# Tuning a minibinder against a HicB-like antitoxin

The target is a bacterial protein containing a HicB-like antitoxin domain, and the sequence shown may be just one domain of it. The binding site spans β-strands, neighbouring loops and a helix, mixing nonpolar surface with acidic side chains.

Target sequence: MSTFAIIVERAEDGGYGAWSPDLPGCVALGDTPEETLQEMRQAIQGHLDVMRERGEPLPSPRTVIATTVDAA

Starting binder, 76 residues: SEEEEEKERLRRRLRRLIWALRVLARAQPSPAVDDQLRRAERVLSERPVDKERLEEVVRDASDFVAAASQRRRLAR

Folding the sequences together gives this model.
Amino acid sequence: MSTFAIIVERAEDGGYGAWSPDLPGCVALGDTPEETLQEMRQAIQGHLDVMRERGEPLPSPRTVIATTVDAA
Amino acid sequence: SEEEEEKERLRRRLRRLIWALRVLARAQPSPAVDDQLRRAERVLSERPVDKERLEEVVRDASDFVAAASQRRRLAR
């Protein structure tokens, strides 16, 4: 079982997008953070499914911790 | 009007697609993603814009992002 980090960002127009430092080139879009996260889970699974189908080595996620800090 | 409302909805969708294209460009630089960004940014700024042209650019960008992200062949 591998764990992939997901980063969800605000878009300019109130929508959201997600990407992963552990799987570059995999993105998802949504109208809320929760929807975007679900879309990204599905996108990651689909991306990995294609890699398995093609016999490509699966990535080894390297993210251990992702967090935020106040910058005041 | 209804047509202007539709154009604005398409522009909002296109802005989200531009965000996605920029993420892809950073992760996997290519002339293809640059071309998509150029087309999308140009159409986003056009006034007036033909609705059919805006729809086409949104559709092409959407298909490109989906194919790149899920590594699937684009449907035509």
């Amino acid at each position: 079982m591998s764990t992939f980090a997901i980063i969800v960002e605000r878009a300019e127009d109130g929508g959201y997008g997600a990407w992963s430092p552990d799987l570059p080139g995999c993105v998802a879009l949504g109208d809320t953070p929760e929807e975007t996260l679900q879309e990204m889970r599905q996108a990651i699974q689909g991306h990995l499914d294609v890699m398995r189908e093609r016999g490509e080595p699966l990535p080894s996620p390297r993210t251990v911790i992702a967090t935020t800090v106040d910058a005041a | 009007s209804e047509e202007e409302e539709e154009k604005e909805r398409l522009r909002r969708r296109l802005r989200r697609l531009i965000w996605a294209l920029r993420v892809l460009a950073r992760a996997q630089p290519s002339p293809a993603v640059d071309d998509q960004l150029r087309r999308a940014e140009r159409v986003l700024s056009e006034r007036p814009v033909d609705k059919e042209r805006l729809e086409e650019v949104v559709r092409d960008a959407s298909d490109f992002v989906a194919a790149a992200s899920q590594r699937r062949r684009l449907a035509r």

All structures and binding effects here are computed predictions, not experimental measurements. Each round mutates the best design so far, called the reference.

## Round 1: A20I and R71I

Binder Ala20, in helix 1, grazes target Val27 and Leu29. Binder loop residue Arg71 contacts target His47, Val50 and Arg54 and forms a salt bridge with Glu56. Does binding get better or worse with isoleucine at both positions?

Prediction: Much worse, most likely. No reliable bound arrangement emerges. Crowding at position 20 or the loss of arginine's contacts could be responsible.

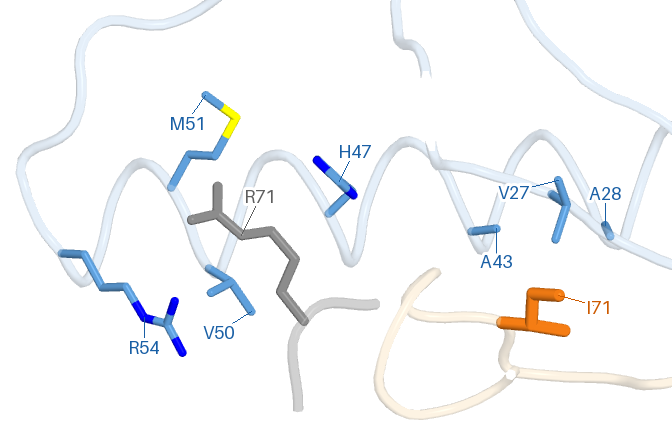
R71I laid onto the reference pose, with the old side chain gray, the new one orange and target residues, including His47, Val50 and Arg54, blue. In every panel, a dashed line is a polar contact in that particular model; only those that persist from model to model count as bonds in the text.

## Round 2: A27Q and S69M

Binder Ala27, in helix 1, rests against target Pro24. Binder Ser69, in helix 3, hydrogen-bonds to target Val27's backbone and, through its own backbone, to His47. Is the glutamine and methionine variant a stronger or weaker binder?

Prediction: Neither, about on par with the reference, which stays. Gln27 keeps the Pro24 contact and hydrogen-bonds to the target backbone at Ser20 and Gly25. Met69 touches Val27 but loses serine's hydrogen bonds, so a gain and a loss may cancel.

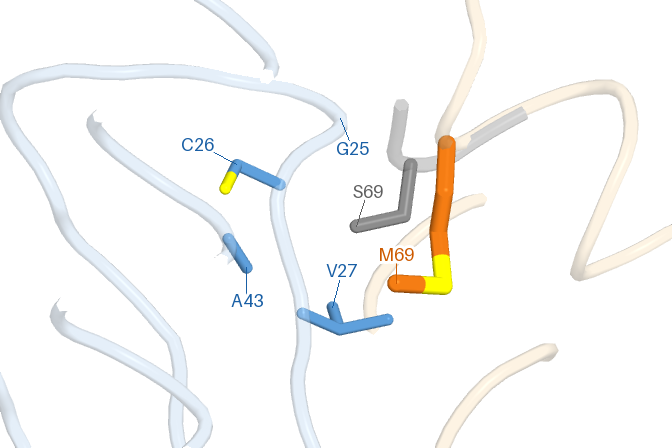
S69M beside target Gly25, Cys26, Val27 and Ala43.

## Round 3: R16V and W19I

In helix 1, binder Arg16 touches target Leu29 and pairs with Asp31. Binder Trp19 hydrogen-bonds to target Glu9 and covers target Gly17, Ala18, Trp19 and Leu29. Do valine and isoleucine make binding tighter or looser?

Prediction: Far looser, with no dependable pose. These smaller side chains probably cannot replace the polar contacts or the broad ring, though their separate effects are unknown.

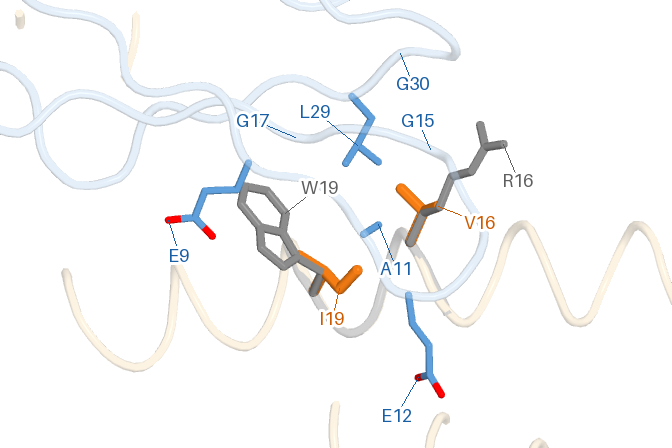
W19I and R16V laid onto the reference pose, near target Glu9, Gly17 and Leu29.

## Round 4: Q28R and R73Y

Both binder positions lie in loops. Gln28 brushes target Pro24 and Gly25, while Arg73 has no lasting contact. Does binding improve or worsen with arginine at 28 and tyrosine at 73?

Prediction: Most likely neither, and the reference stays. Neither new residue steadily engages the target, which may explain the tolerance, although binder Val23 loses contact with target Trp19.

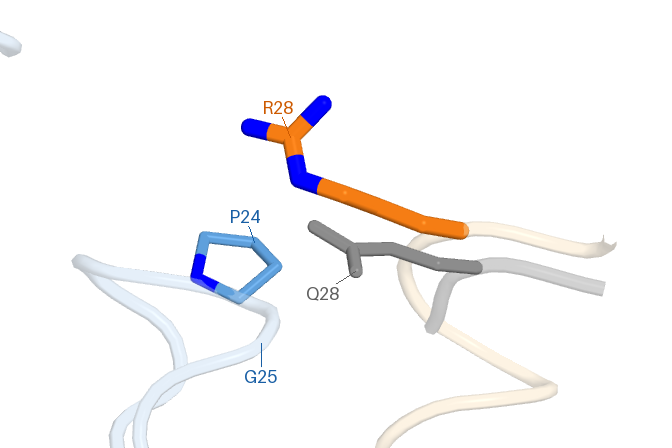
Q28R near target Pro24 and Gly25.

## Round 5: A20Y

Binder Ala20, lightly touching target Val27 and Leu29, now changes alone. Is the tyrosine variant stronger or weaker than the reference?

Prediction: Much weaker. The binder cannot be placed with confidence. Helix 1 probably lies too close to the target here for a ring, and isoleucine may have met similar crowding in round 1.

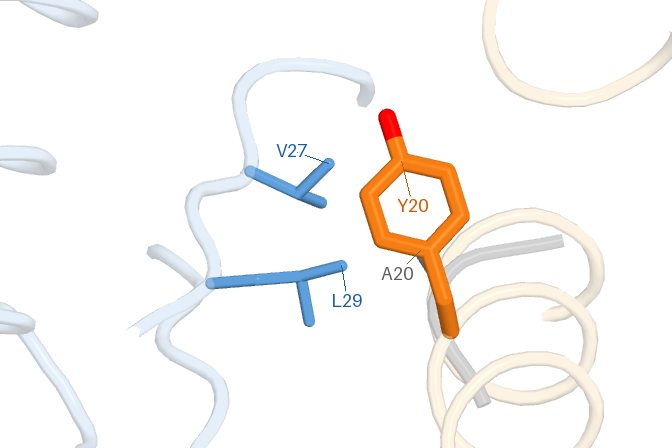
A20Y beside target Val27 and Leu29.

## Round 6: V23F

Binder Val23, in helix 1, sits against target Trp19 and Val27. Relative to the reference, is the phenylalanine variant tighter or looser?

Prediction: Looser. Phe23 keeps the same partners. Elsewhere, binder Gln70 gains contact with target Ala43, and binder Arg71 loses its backbone hydrogen bond to target Arg54. The extra bulk may disturb the fit further along the interface.

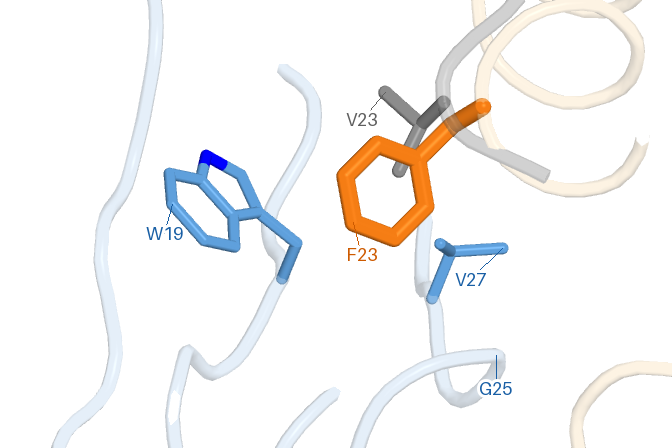
V23F with target Trp19, Gly25 and Val27.

## Round 7: L24W

Binder Leu24, in helix 1, lies against Gly25 in a target loop. Does binding get better or worse with tryptophan?

Prediction: Much worse, most likely, and no convincing complex forms. Contact with glycine means a close approach to the backbone, which may leave too little room for an indole ring.

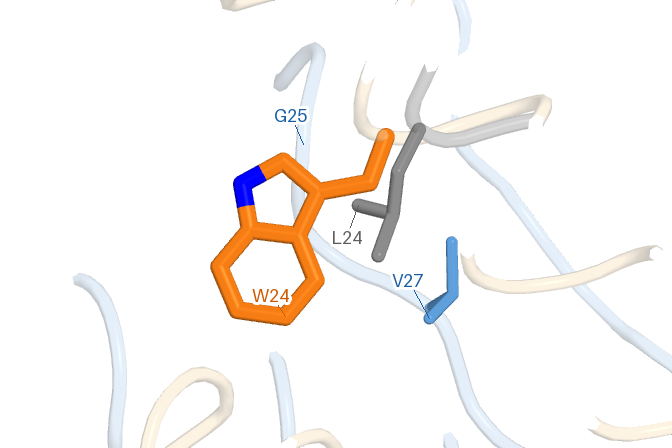
L24W beside target Gly25 and Val27.

## Round 8: W19R

Binder Trp19 spreads over the target's strands and hydrogen-bonds to its Glu9. Does arginine here make a stronger or weaker binder?

Prediction: Much weaker, with no trustworthy pose. Arginine could in principle pair with glutamate, but its flexible, charged side chain seems a poor substitute for a broad ring on this largely nonpolar patch.

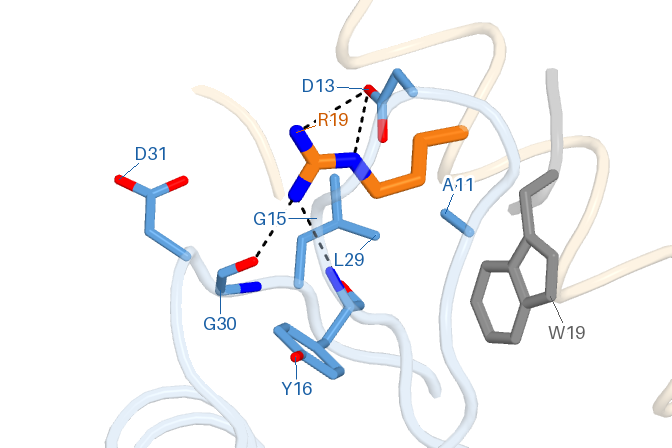
W19R with target Asp13, Leu29 and Asp31.

## Round 9: A20W and Q28S

Binder Ala20 skims target Val27 and Leu29, and binder Gln28 skims target Pro24 and Gly25. With tryptophan and serine in their places, is binding tighter or looser?

Prediction: Far looser. The bound position is uncertain. Serine's share is not isolated, but the result fits the idea that position 20 lacks room for larger residues.

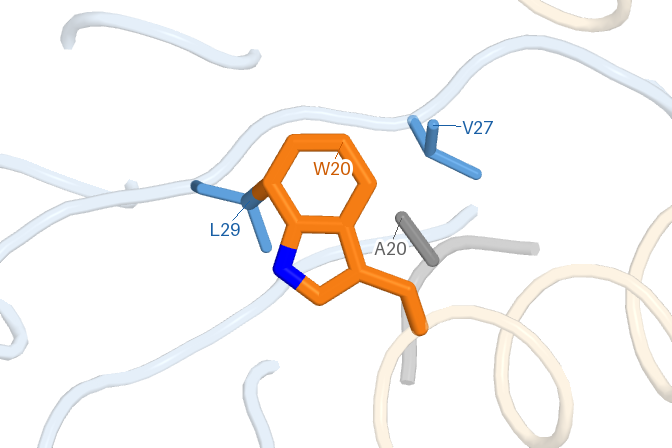
A20W beside target Val27 and Leu29.

## Round 10: A27Q

Binder Ala27 offers a methyl group to target Pro24. Does binding get better or worse with glutamine as the only mutation?

Prediction: Much better, most likely, and this becomes the reference. Gln27 retains the Pro24 contact and hydrogen-bonds to the backbone of target Ser20 and Gly25. Its amide apparently satisfies polar groups that a methyl cannot. This suggests that S69M cancels the benefit in round 2.

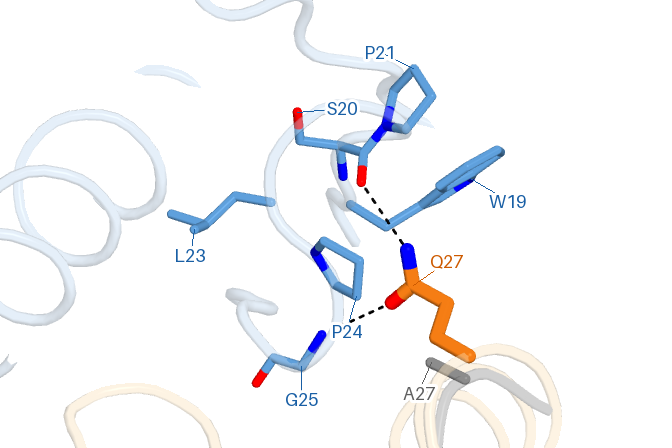
A27Q with target Ser20, Pro24 and Gly25.

## Round 11: S69A

Binder Ser69 touches target Val27, hydrogen-bonds to its backbone and also bonds to target His47. Is the alanine variant stronger or weaker than the reference?

Prediction: Much weaker. Ala69 keeps its backbone bond to His47 but loses the Val27 interactions. Since the mutation removes only a hydroxyl, that group is probably an important anchor.

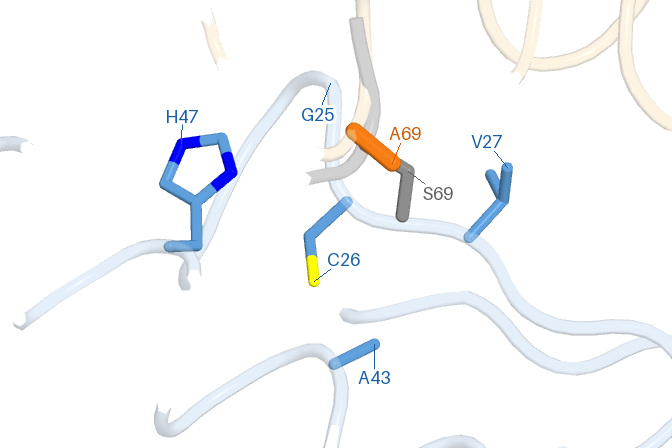
S69A near target Cys26, Val27 and His47.

## Round 12: R15H and R16W

In helix 1, binder Arg15 forms a salt bridge with target Asp13. Binder Arg16 forms one with target Asp31 and touches Gly15 and Leu29. Is the histidine and tryptophan variant tighter or looser?

Prediction: Looser. His15 still touches Asp13, and Trp16 meets target Gly15, Leu29 and Gly30, but the salt bridges disappear. Binder Trp19 loses target Ala11, while binder Ser69 and Arg71 gain contacts. Those gains apparently cannot make up for the lost charge pairing.

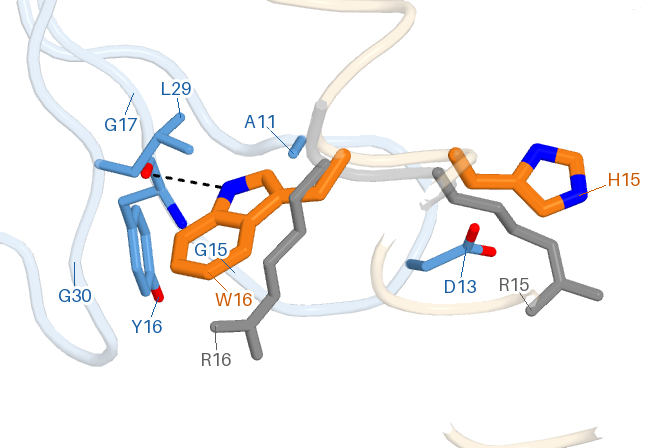
R16W and R15H near target Asp13, Gly15, Leu29 and Gly30.

## Round 13: S69T

Binder Ser69 hydrogen-bonds to target Val27 and His47. Does binding improve or worsen with threonine, which adds a methyl group?

Prediction: It most likely improves, and S69T joins the reference. Thr69 preserves those bonds, rests against target Cys26 instead of Val27, and adds a backbone-to-backbone hydrogen bond with target Gly25. Unlike alanine or methionine, it keeps a hydroxyl, and it probably fills the space better than serine.

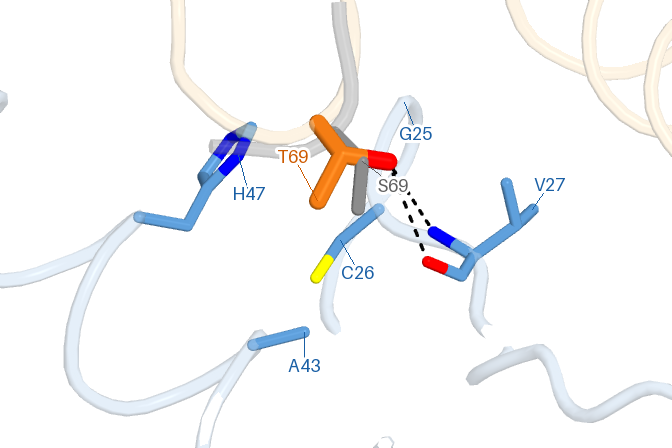
S69T with target Gly25, Cys26, Val27 and His47.

## Round 14: Q27F

Binder Gln27 touches target Pro24 and bonds to the backbone of Ser20 and Gly25. Is the phenylalanine variant a stronger or weaker binder?

Prediction: Much weaker. Phe27 contacts target Trp19 and Pro24 but cannot make the amide's hydrogen bonds, the likely cause. Binder Gln28 also loses contact with Pro24, and binder Thr69 loses its bond to Gly25.

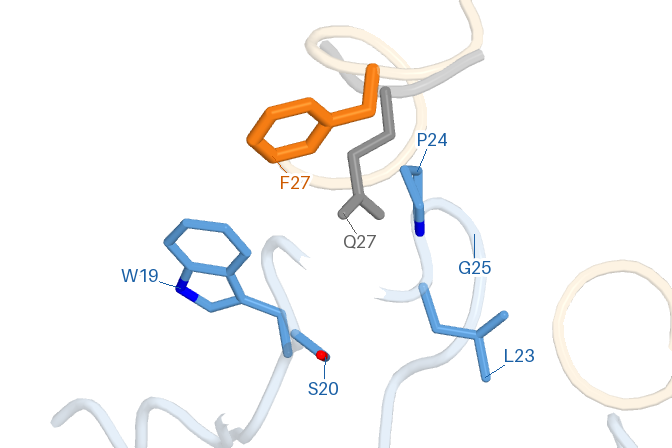
Q27F beside target Trp19, Ser20, Pro24 and Gly25.

## Round 15: R15L and A68V

In the current reference, binder Arg15 has no persistent target contact, and binder Ala68, in helix 3, just reaches target Gly25 and His47. Do leucine and valine make binding tighter or looser?

Prediction: Tighter, and both are carried forward. Leu15 lies against target Glu12 and Asp13, and Val68 against Gly25. Binder Arg16 gains packing against Asp13, while binder Thr69 loses its Gly25 bond. A closer fit may explain the gain, but neither mutation can be credited alone.

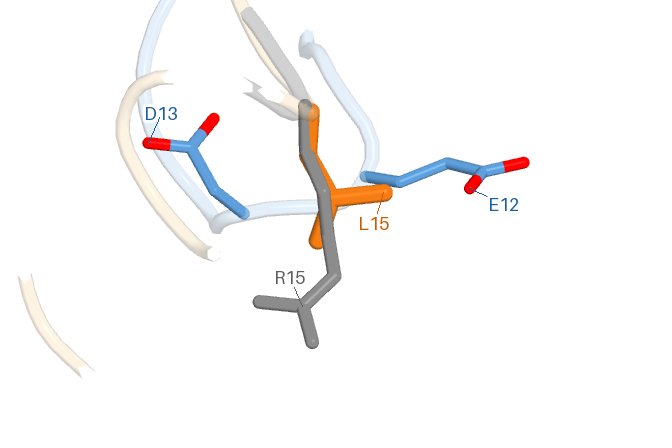
R15L beside target Glu12 and Asp13.

## Round 16: R16E and W19Y

Binder Arg16 now pairs with target Asp13 and Asp31, touches Leu29 and bonds to Gly30's backbone. Binder Trp19 covers the target's strands and bonds to its Glu9. Does binding get better or worse with glutamate and tyrosine?

Prediction: Much worse, most likely. Tyr19 hydrogen-bonds to target Glu9 and Ala18 and still covers the strands, but Glu16 keeps only Leu29. The binder shifts, gaining contacts through Ala20, Arg26 and Thr69 while its Arg12 and Leu15 leave the target's acidic loop. Charge repulsion is a plausible cause, though the smaller ring may contribute.

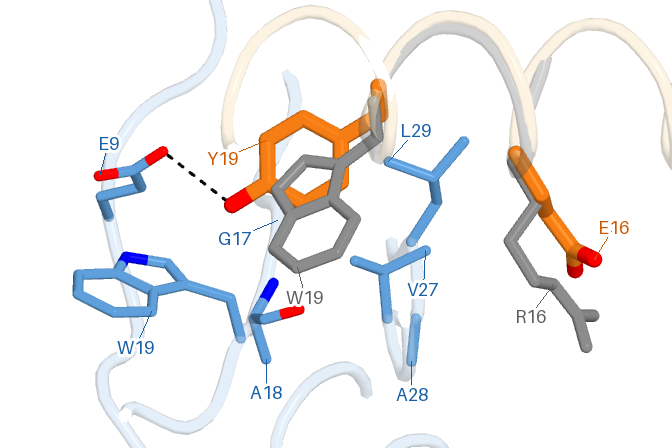
W19Y and R16E near target Glu9, Ala18 and Leu29, with the old binder laid onto the new pose.

## What this target wants from a binder

The best design carries R15L, A27Q, A68V and S69T. It has a confidently modelled interface and is predicted to bind far better than the starting design.

Final sequence: SEEEEEKERLRRRLLRLIWALRVLARQQPSPAVDDQLRRAERVLSERPVDKERLEEVVRDASDFVAAVTQRRRLAR

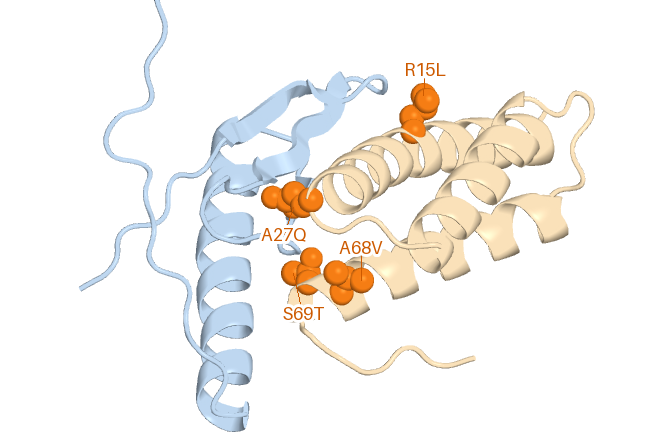
The final complex, with the target pale blue, the binder pale orange and the mutated side chains as orange spheres.

The predictions favor hydrogen bonds to the target's backbone, from an amide at binder position 27 and a small hydroxyl-bearing residue at 69, preferably threonine. They favor tryptophan at 19 across the strands. Paired mutations suggest keeping arginine at 16 and 71, near target carboxylates, and support leucine at 15 together with valine at 68.

Where helix 1 approaches the target closely, the predictions favor retaining binder Ala20, Val23 and Leu24. They argue against extra bulk at those positions, nonpolar side chains at 27 or 69, loss of the ring at 19 and, probably, negative charge at 16.